Student: The target is a phage gp6-like head-tail connector protein from Xanthobacteraceae, with this sequence: MLTIVTPADDRNLLSIEQLRVAAGFASSDASHDMDLARIGLGVSDRIARECGIAGDGVRPPTLKRETVEQTFRLSCPVSLLLLARRFVSGVTSVSIDGEAAATSDYELDASAGMLRRLRESRPAMWQPATVVITYAAGFDDVPGDLVLAASVAVQEQWSATQRDPLLKRDRVDGIGEQEFWVGGIGGAVPGAFSSTVQALLEPFRTMWVS

The starting design is a 70-residue minibinder: SNVEGMSIKEVLRMIASFMREHHKDIEAYEIIRKMAVNLLKAMKSDDPQKYKKKIQKLIEELQRLLAAQQ

How does it sit on the target?

Tutor: All the structures and outcomes here are model predictions, untested by experiment. The binder uses two helices and the loop between them. The first helix lies against target Gly144, Asp145, Val147, Leu148 and Leu200, and the loop reaches target Gln18 and Asp141. The second helix runs from target Glu17, Gln18 and Val21 past Ser151 and Gln155 to Thr196. Each variant is compared with the parent sequence, meaning the best design so far.

Student: Binder Met19, in the first helix, rests on target Gly144, Val147 and Leu148. Does methionine 19 to leucine disrupt association with the target?

Tutor: Yes, predicted association is severely disrupted, and the binder has no reliable placement. Leucine is also hydrophobic, so methionine's reach and flexibility probably matter.

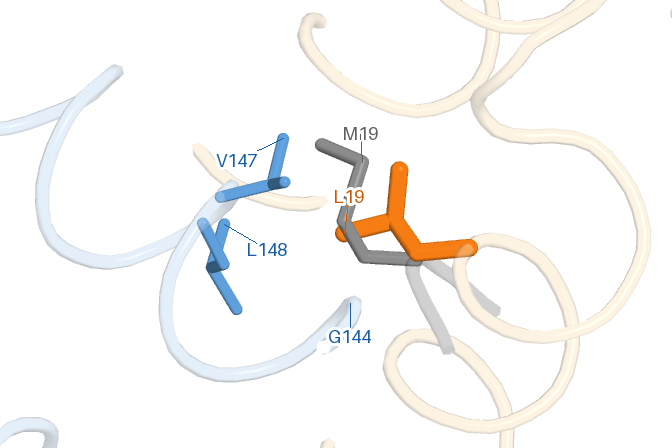
Methionine 19 to leucine, with the old side chain gray, the new one orange, and target Gly144, Val147 and Leu148 blue. Only one of the repeated predictions is pictured each time, with dashes for its possible hydrogen bonds; the text counts only contacts that most of the models share.

Student: In the binder's second helix, Tyr29 lies against target Gln18, Val21, Val147 and Ser151, hydrogen bonding to Ser151 and the Gln18 backbone. Would you expect tyrosine 29 to asparagine to loosen the hold?

Tutor: Yes, the modelled hold loosens greatly. Asparagine only grazes target Gln18, Val147 and Ser151, and binder Ile15, Met19 and His23 lose contacts too. It seems too short to replace the ring and its hydroxyl.

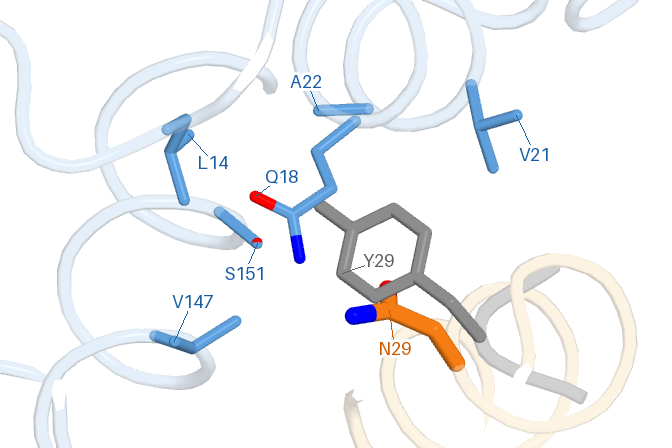
Tyrosine 29 to asparagine, near target Gln18, Val21, Val147 and Ser151.

Student: Lys24, in the binder's loop, forms a salt bridge with target Asp141. Does lysine 24 to methionine compromise recognition?

Tutor: Yes, predicted recognition is badly compromised, with no dependable pose. Methionine is similarly long but uncharged, which points to the lost salt bridge.

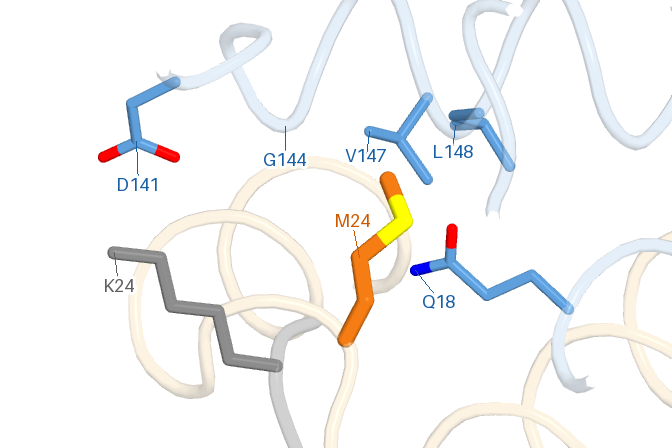
Lysine 24 to methionine, laid onto the parent's pose near target Gln18, Asp141 and Gly144.

Student: Does methionine 19 to valine, at the contact with target Gly144, Val147 and Leu148, disrupt association?

Tutor: Yes, computed association is far poorer, and no clear binding arrangement emerges. Valine probably falls short of that patch, and its branching near the backbone suits helices poorly.

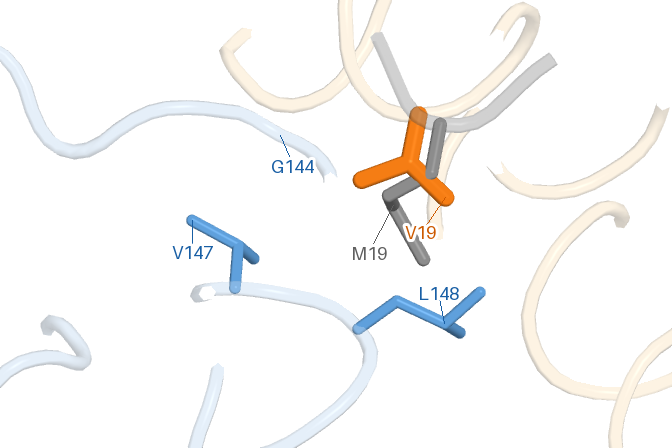
Methionine 19 to valine, beside target Gly144, Val147 and Leu148.

Student: Would you expect tyrosine 29 to glutamine, where the ring spans target Gln18 and Ser151, to loosen the hold?

Tutor: Yes, the predicted hold is much looser, and the binder's position becomes uncertain. Glutamine can hydrogen bond, but presumably cannot supply the ring's broad, rigid surface.

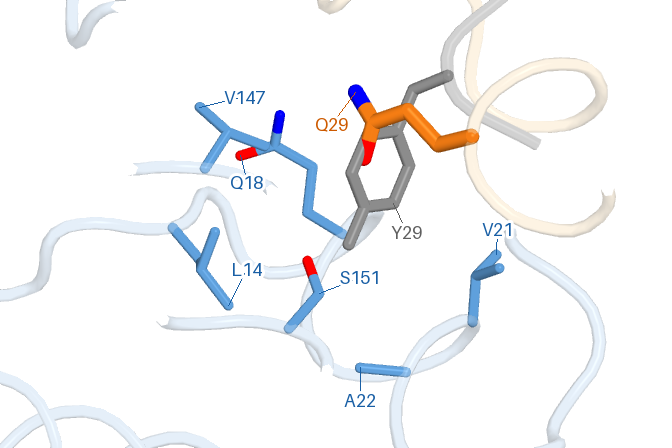
Tyrosine 29 to glutamine, near target Gln18, Val21, Val147 and Ser151.

Student: Leu12, in the binder's first helix, touches target Leu200. Does leucine 12 to arginine compromise recognition?

Tutor: Yes, modelled recognition is compromised. Arginine just brushes target Ala199, while binder Ile15 leaves target Leu148 and binder Tyr29 loses its bond to target Ser151. A charge probably suits this hydrophobic spot poorly.

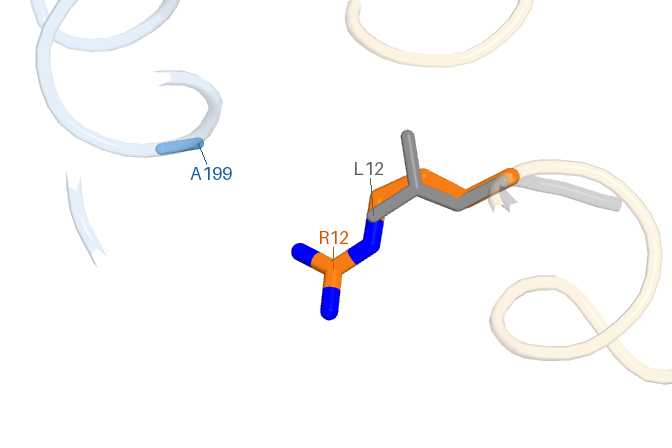
Leucine 12 to arginine near target Ala199, with the old binder laid onto the new pose.

Student: The binder's loop residue His23 sits against target Gly144 and Val147, and its backbone hydrogen bonds to target Gln18. Does histidine 23 to phenylalanine disrupt association?

Tutor: Yes, a large disruption is predicted. Phenylalanine keeps the packing but loses the backbone bond, although binder Arg33 gains a bond to the target Ala22 backbone. A ring with no polar group may seat the loop less well.

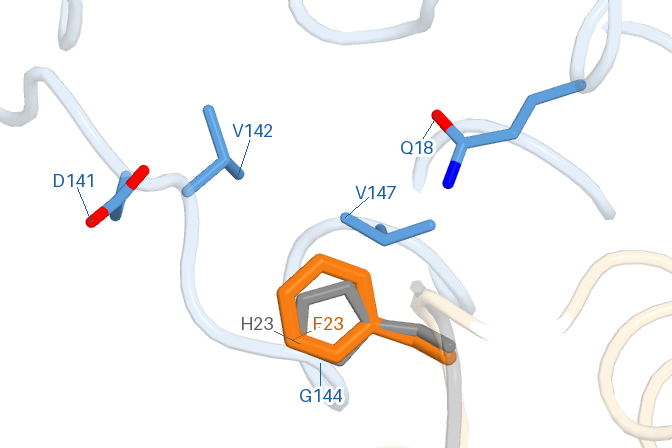
Histidine 23 to phenylalanine, among target Gln18, Gly144 and Val147.

Student: Would you expect histidine 23 to tyrosine, beside the same target Gln18, Gly144 and Val147, to loosen the hold?

Tutor: No, the predicted hold is about the same, so the parent sequence stays. Tyrosine keeps the backbone bond to target Gln18, touches Val147 and hydrogen bonds to Asp141. That suggests a ring is acceptable here if it carries a polar group.

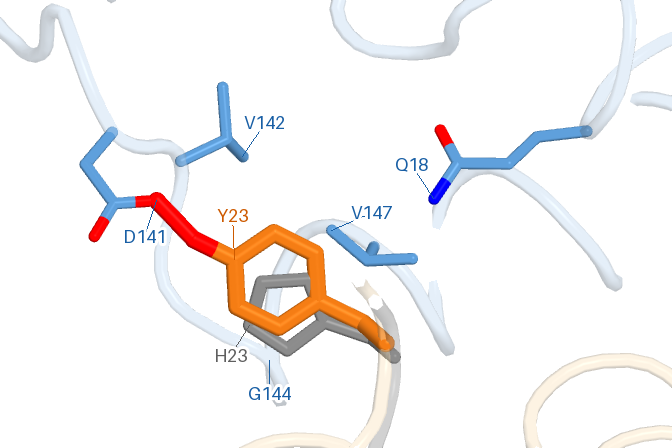
Histidine 23 to tyrosine, among target Gln18, Asp141 and Val147.

Student: Does lysine 24 to leucine, at the salt bridge with target Asp141, compromise recognition?

Tutor: Yes, computed recognition suffers heavily, and the binder cannot be placed with confidence. Like methionine, leucine offers the aspartate no countercharge, which is the likely cause.

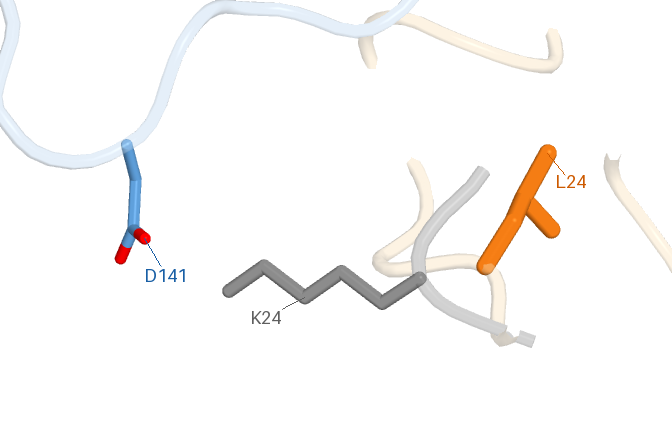
Lysine 24 to leucine, beside target Asp141.

Student: Met43, in the binder's second helix, only skims target Ser195 and Thr196. Does methionine 43 to glutamine disrupt association?

Tutor: No, predicted association is strongly promoted, and this variant becomes the parent sequence. Glutamine hydrogen bonds to target Thr196. Its amide apparently turns a glancing contact with a polar surface into a specific one.

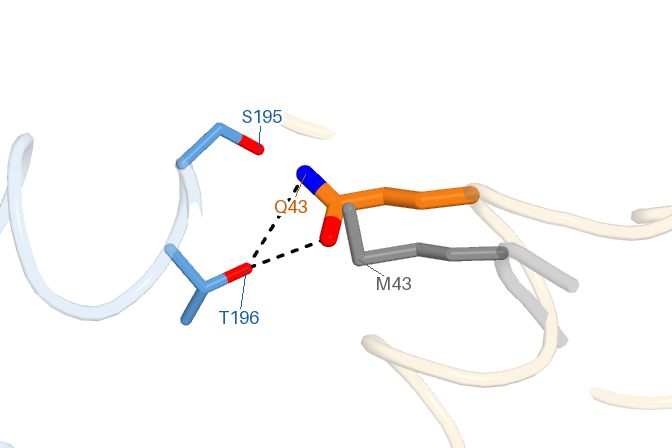
Methionine 43 to glutamine, beside target Ser195 and Thr196.

Student: A helical turn away, binder Leu40 rests on target Thr196. Would you expect leucine 40 to phenylalanine to loosen the hold?

Tutor: Yes, it is expected to loosen. Yet phenylalanine touches target Val152 as well as Thr196, and binder Arg33 gains a hydrogen bond to target Gln155. The contacts do not explain this result.

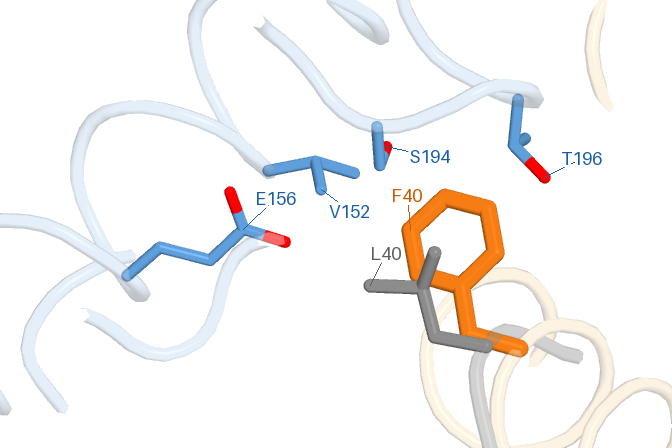
Leucine 40 to phenylalanine, near target Val152 and Thr196.

Student: Binder Gln43 now hydrogen bonds to target Thr196. Does glutamine 43 to leucine compromise recognition?

Tutor: Yes, predicted recognition falls sharply. Leucine hardly reaches target Ser195 and Thr196, binder Leu12 loses target Thr196, and binder Tyr29 loses its bond to target Ser151. With both leucine and methionine behind glutamine, the hydrogen bond looks important.

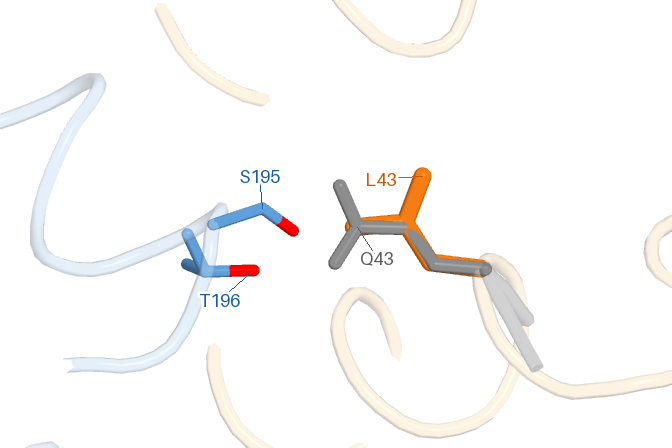
Glutamine 43 to leucine, beside target Ser195 and Thr196.

Student: In this parent sequence, Leu12 contacts target Thr196 and Leu200. Does leucine 12 to lysine disrupt association?

Tutor: Yes, modelled association is greatly disrupted. Lysine makes no consistent contact with the target. As with arginine, the likely cost is trading hydrophobic packing for a charge that prefers water.

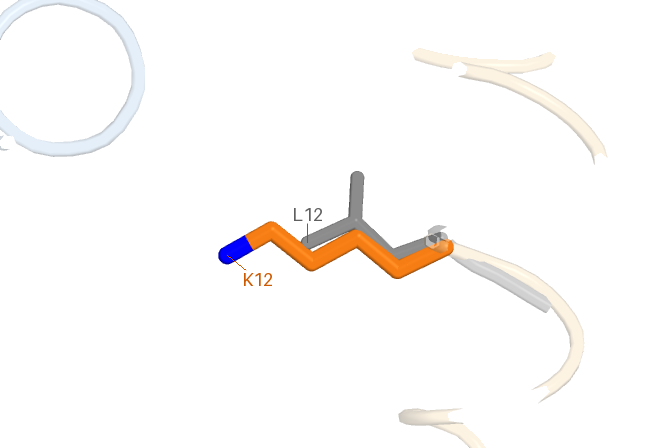
Leucine 12 to lysine, with the old binder laid onto the new pose and no target residue close enough to draw.

Student: Arg20, in the binder's first helix, touches target Gly144 and forms a salt bridge with Asp145. Would you expect arginine 20 to asparagine to loosen the hold?

Tutor: No, the computed hold is essentially unchanged, and arginine is kept. Asparagine still touches target Gly144 and hydrogen bonds to its backbone and to Asp145. These bonds may make up for the salt bridge.

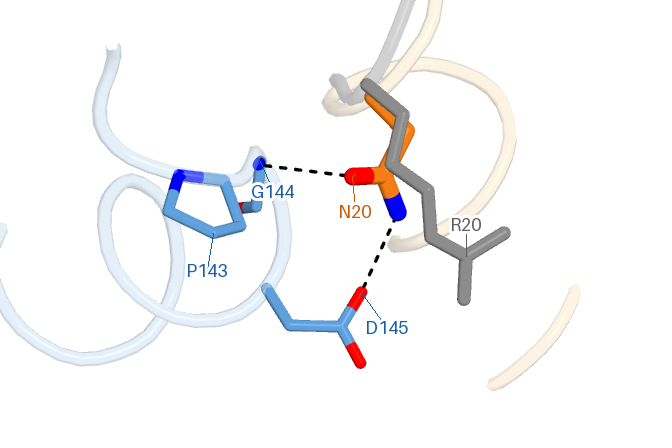
Arginine 20 to asparagine, beside target Pro143, Gly144 and Asp145.

Student: Binder Tyr29 still links target Gln18, Val21, Val147 and Ser151. Does tyrosine 29 to threonine compromise recognition?

Tutor: Yes, predicted recognition is far worse. Threonine only grazes target Val21, and contacts shift along the helix: binder Arg33 trades packing on target Val21 for Gln155, while binder Leu40 and Gln43 reach target Ser194 and Ser195, respectively. Again, a smaller residue seems unable to fill tyrosine's place.

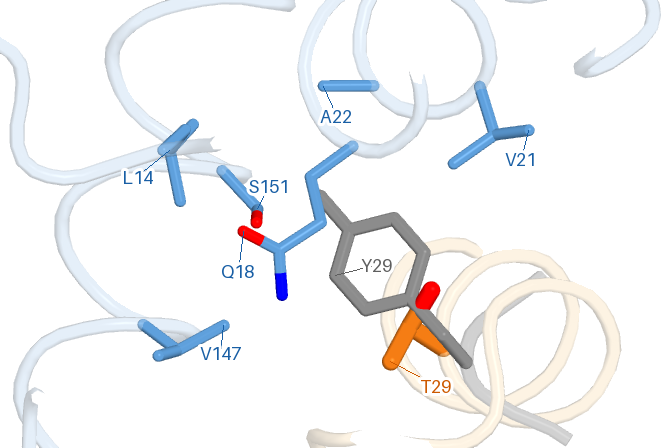
Tyrosine 29 to threonine, near target Gln18, Val21, Val147 and Ser151.

Student: Does methionine 19 to histidine, against target Gly144, Val147 and Leu148, disrupt association?

Tutor: Yes, the predicted disruption is severe, leaving no trustworthy pose. A rigid, polar ring probably cannot follow this nonpolar surface as methionine's flexible chain does.

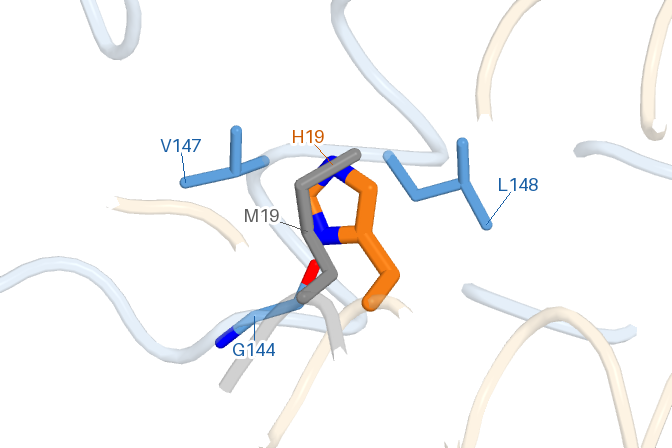
Methionine 19 to histidine, beside target Gly144, Val147 and Leu148.

Student: Binder His23 currently touches target Val147 and keeps its backbone bond to target Gln18. Would you expect histidine 23 to proline to loosen the hold?

Tutor: Yes, the modelled hold loosens. Proline scarcely meets target Gln18, and binder Arg33 loses its bond to the target Val21 backbone while gaining one to Ser151. Proline restricts the backbone and lacks an amide hydrogen, so the lost Gln18 bond may be responsible, as with phenylalanine.

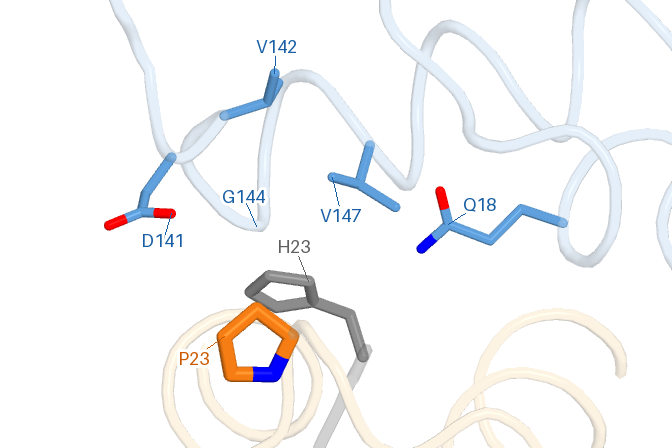
Histidine 23 to proline, among target Gln18, Gly144 and Val147.

Student: Arg33, in the binder's second helix, lies on target Val21 and Ala22 and hydrogen bonds to their backbones. Does arginine 33 to methionine compromise recognition?

Tutor: No, predicted recognition improves, and this becomes the parent sequence. Methionine gives up those bonds but touches target Val21, Ala22, Ser151, Val152 and Gln155, while binder Ile26 exchanges target Val21 for Ser27. A flexible, uncharged chain probably fits this partly hydrophobic surface better.

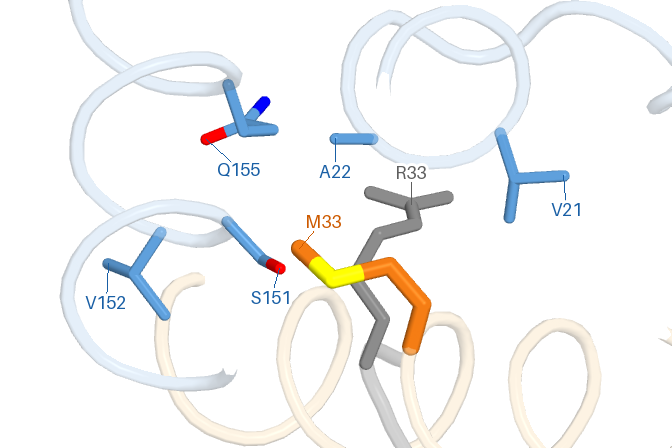
Arginine 33 to methionine, among target Val21, Ala22, Ser151, Val152 and Gln155.

Student: Which design is best overall?

Tutor: The one carrying two substitutions, methionine 43 to glutamine and arginine 33 to methionine. It is predicted to be far better than the start, with a confidently modelled interface. Its sequence is: SNVEGMSIKEVLRMIASFMREHHKDIEAYEIIMKMAVNLLKAQKSDDPQKYKKKIQKLIEELQRLLAAQQ

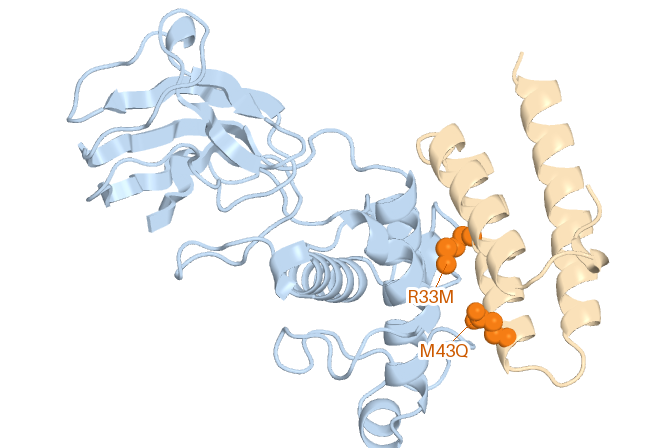
The final complex, with the target pale blue, the binder pale orange, and the substituted Met33 and Gln43 side chains as orange spheres.

Student: So what does this target want from a binder?

Tutor: At the center, the predictions favor a flexible methionine at binder position 19, over target Gly144, Val147 and Leu148, and tyrosine at binder position 29, spanning target Gln18 and Ser151. Around them, they favor binder Leu12 against target Leu200, binder Met33 between target Val21 and Val152, and leucine over phenylalanine at binder position 40.

The favored polar pairs are binder Lys24 with target Asp141 and binder Gln43 with target Thr196. There is some latitude at binder position 23, where histidine or tyrosine preserves the backbone bond to target Gln18, and at binder position 20, where arginine or asparagine engages target Asp145.

On the binder, the predictions argue against positive charge at 12, leucine, valine or histidine at 19, phenylalanine or proline at 23, smaller polar residues at 29, and hydrophobic side chains at 24 or 43.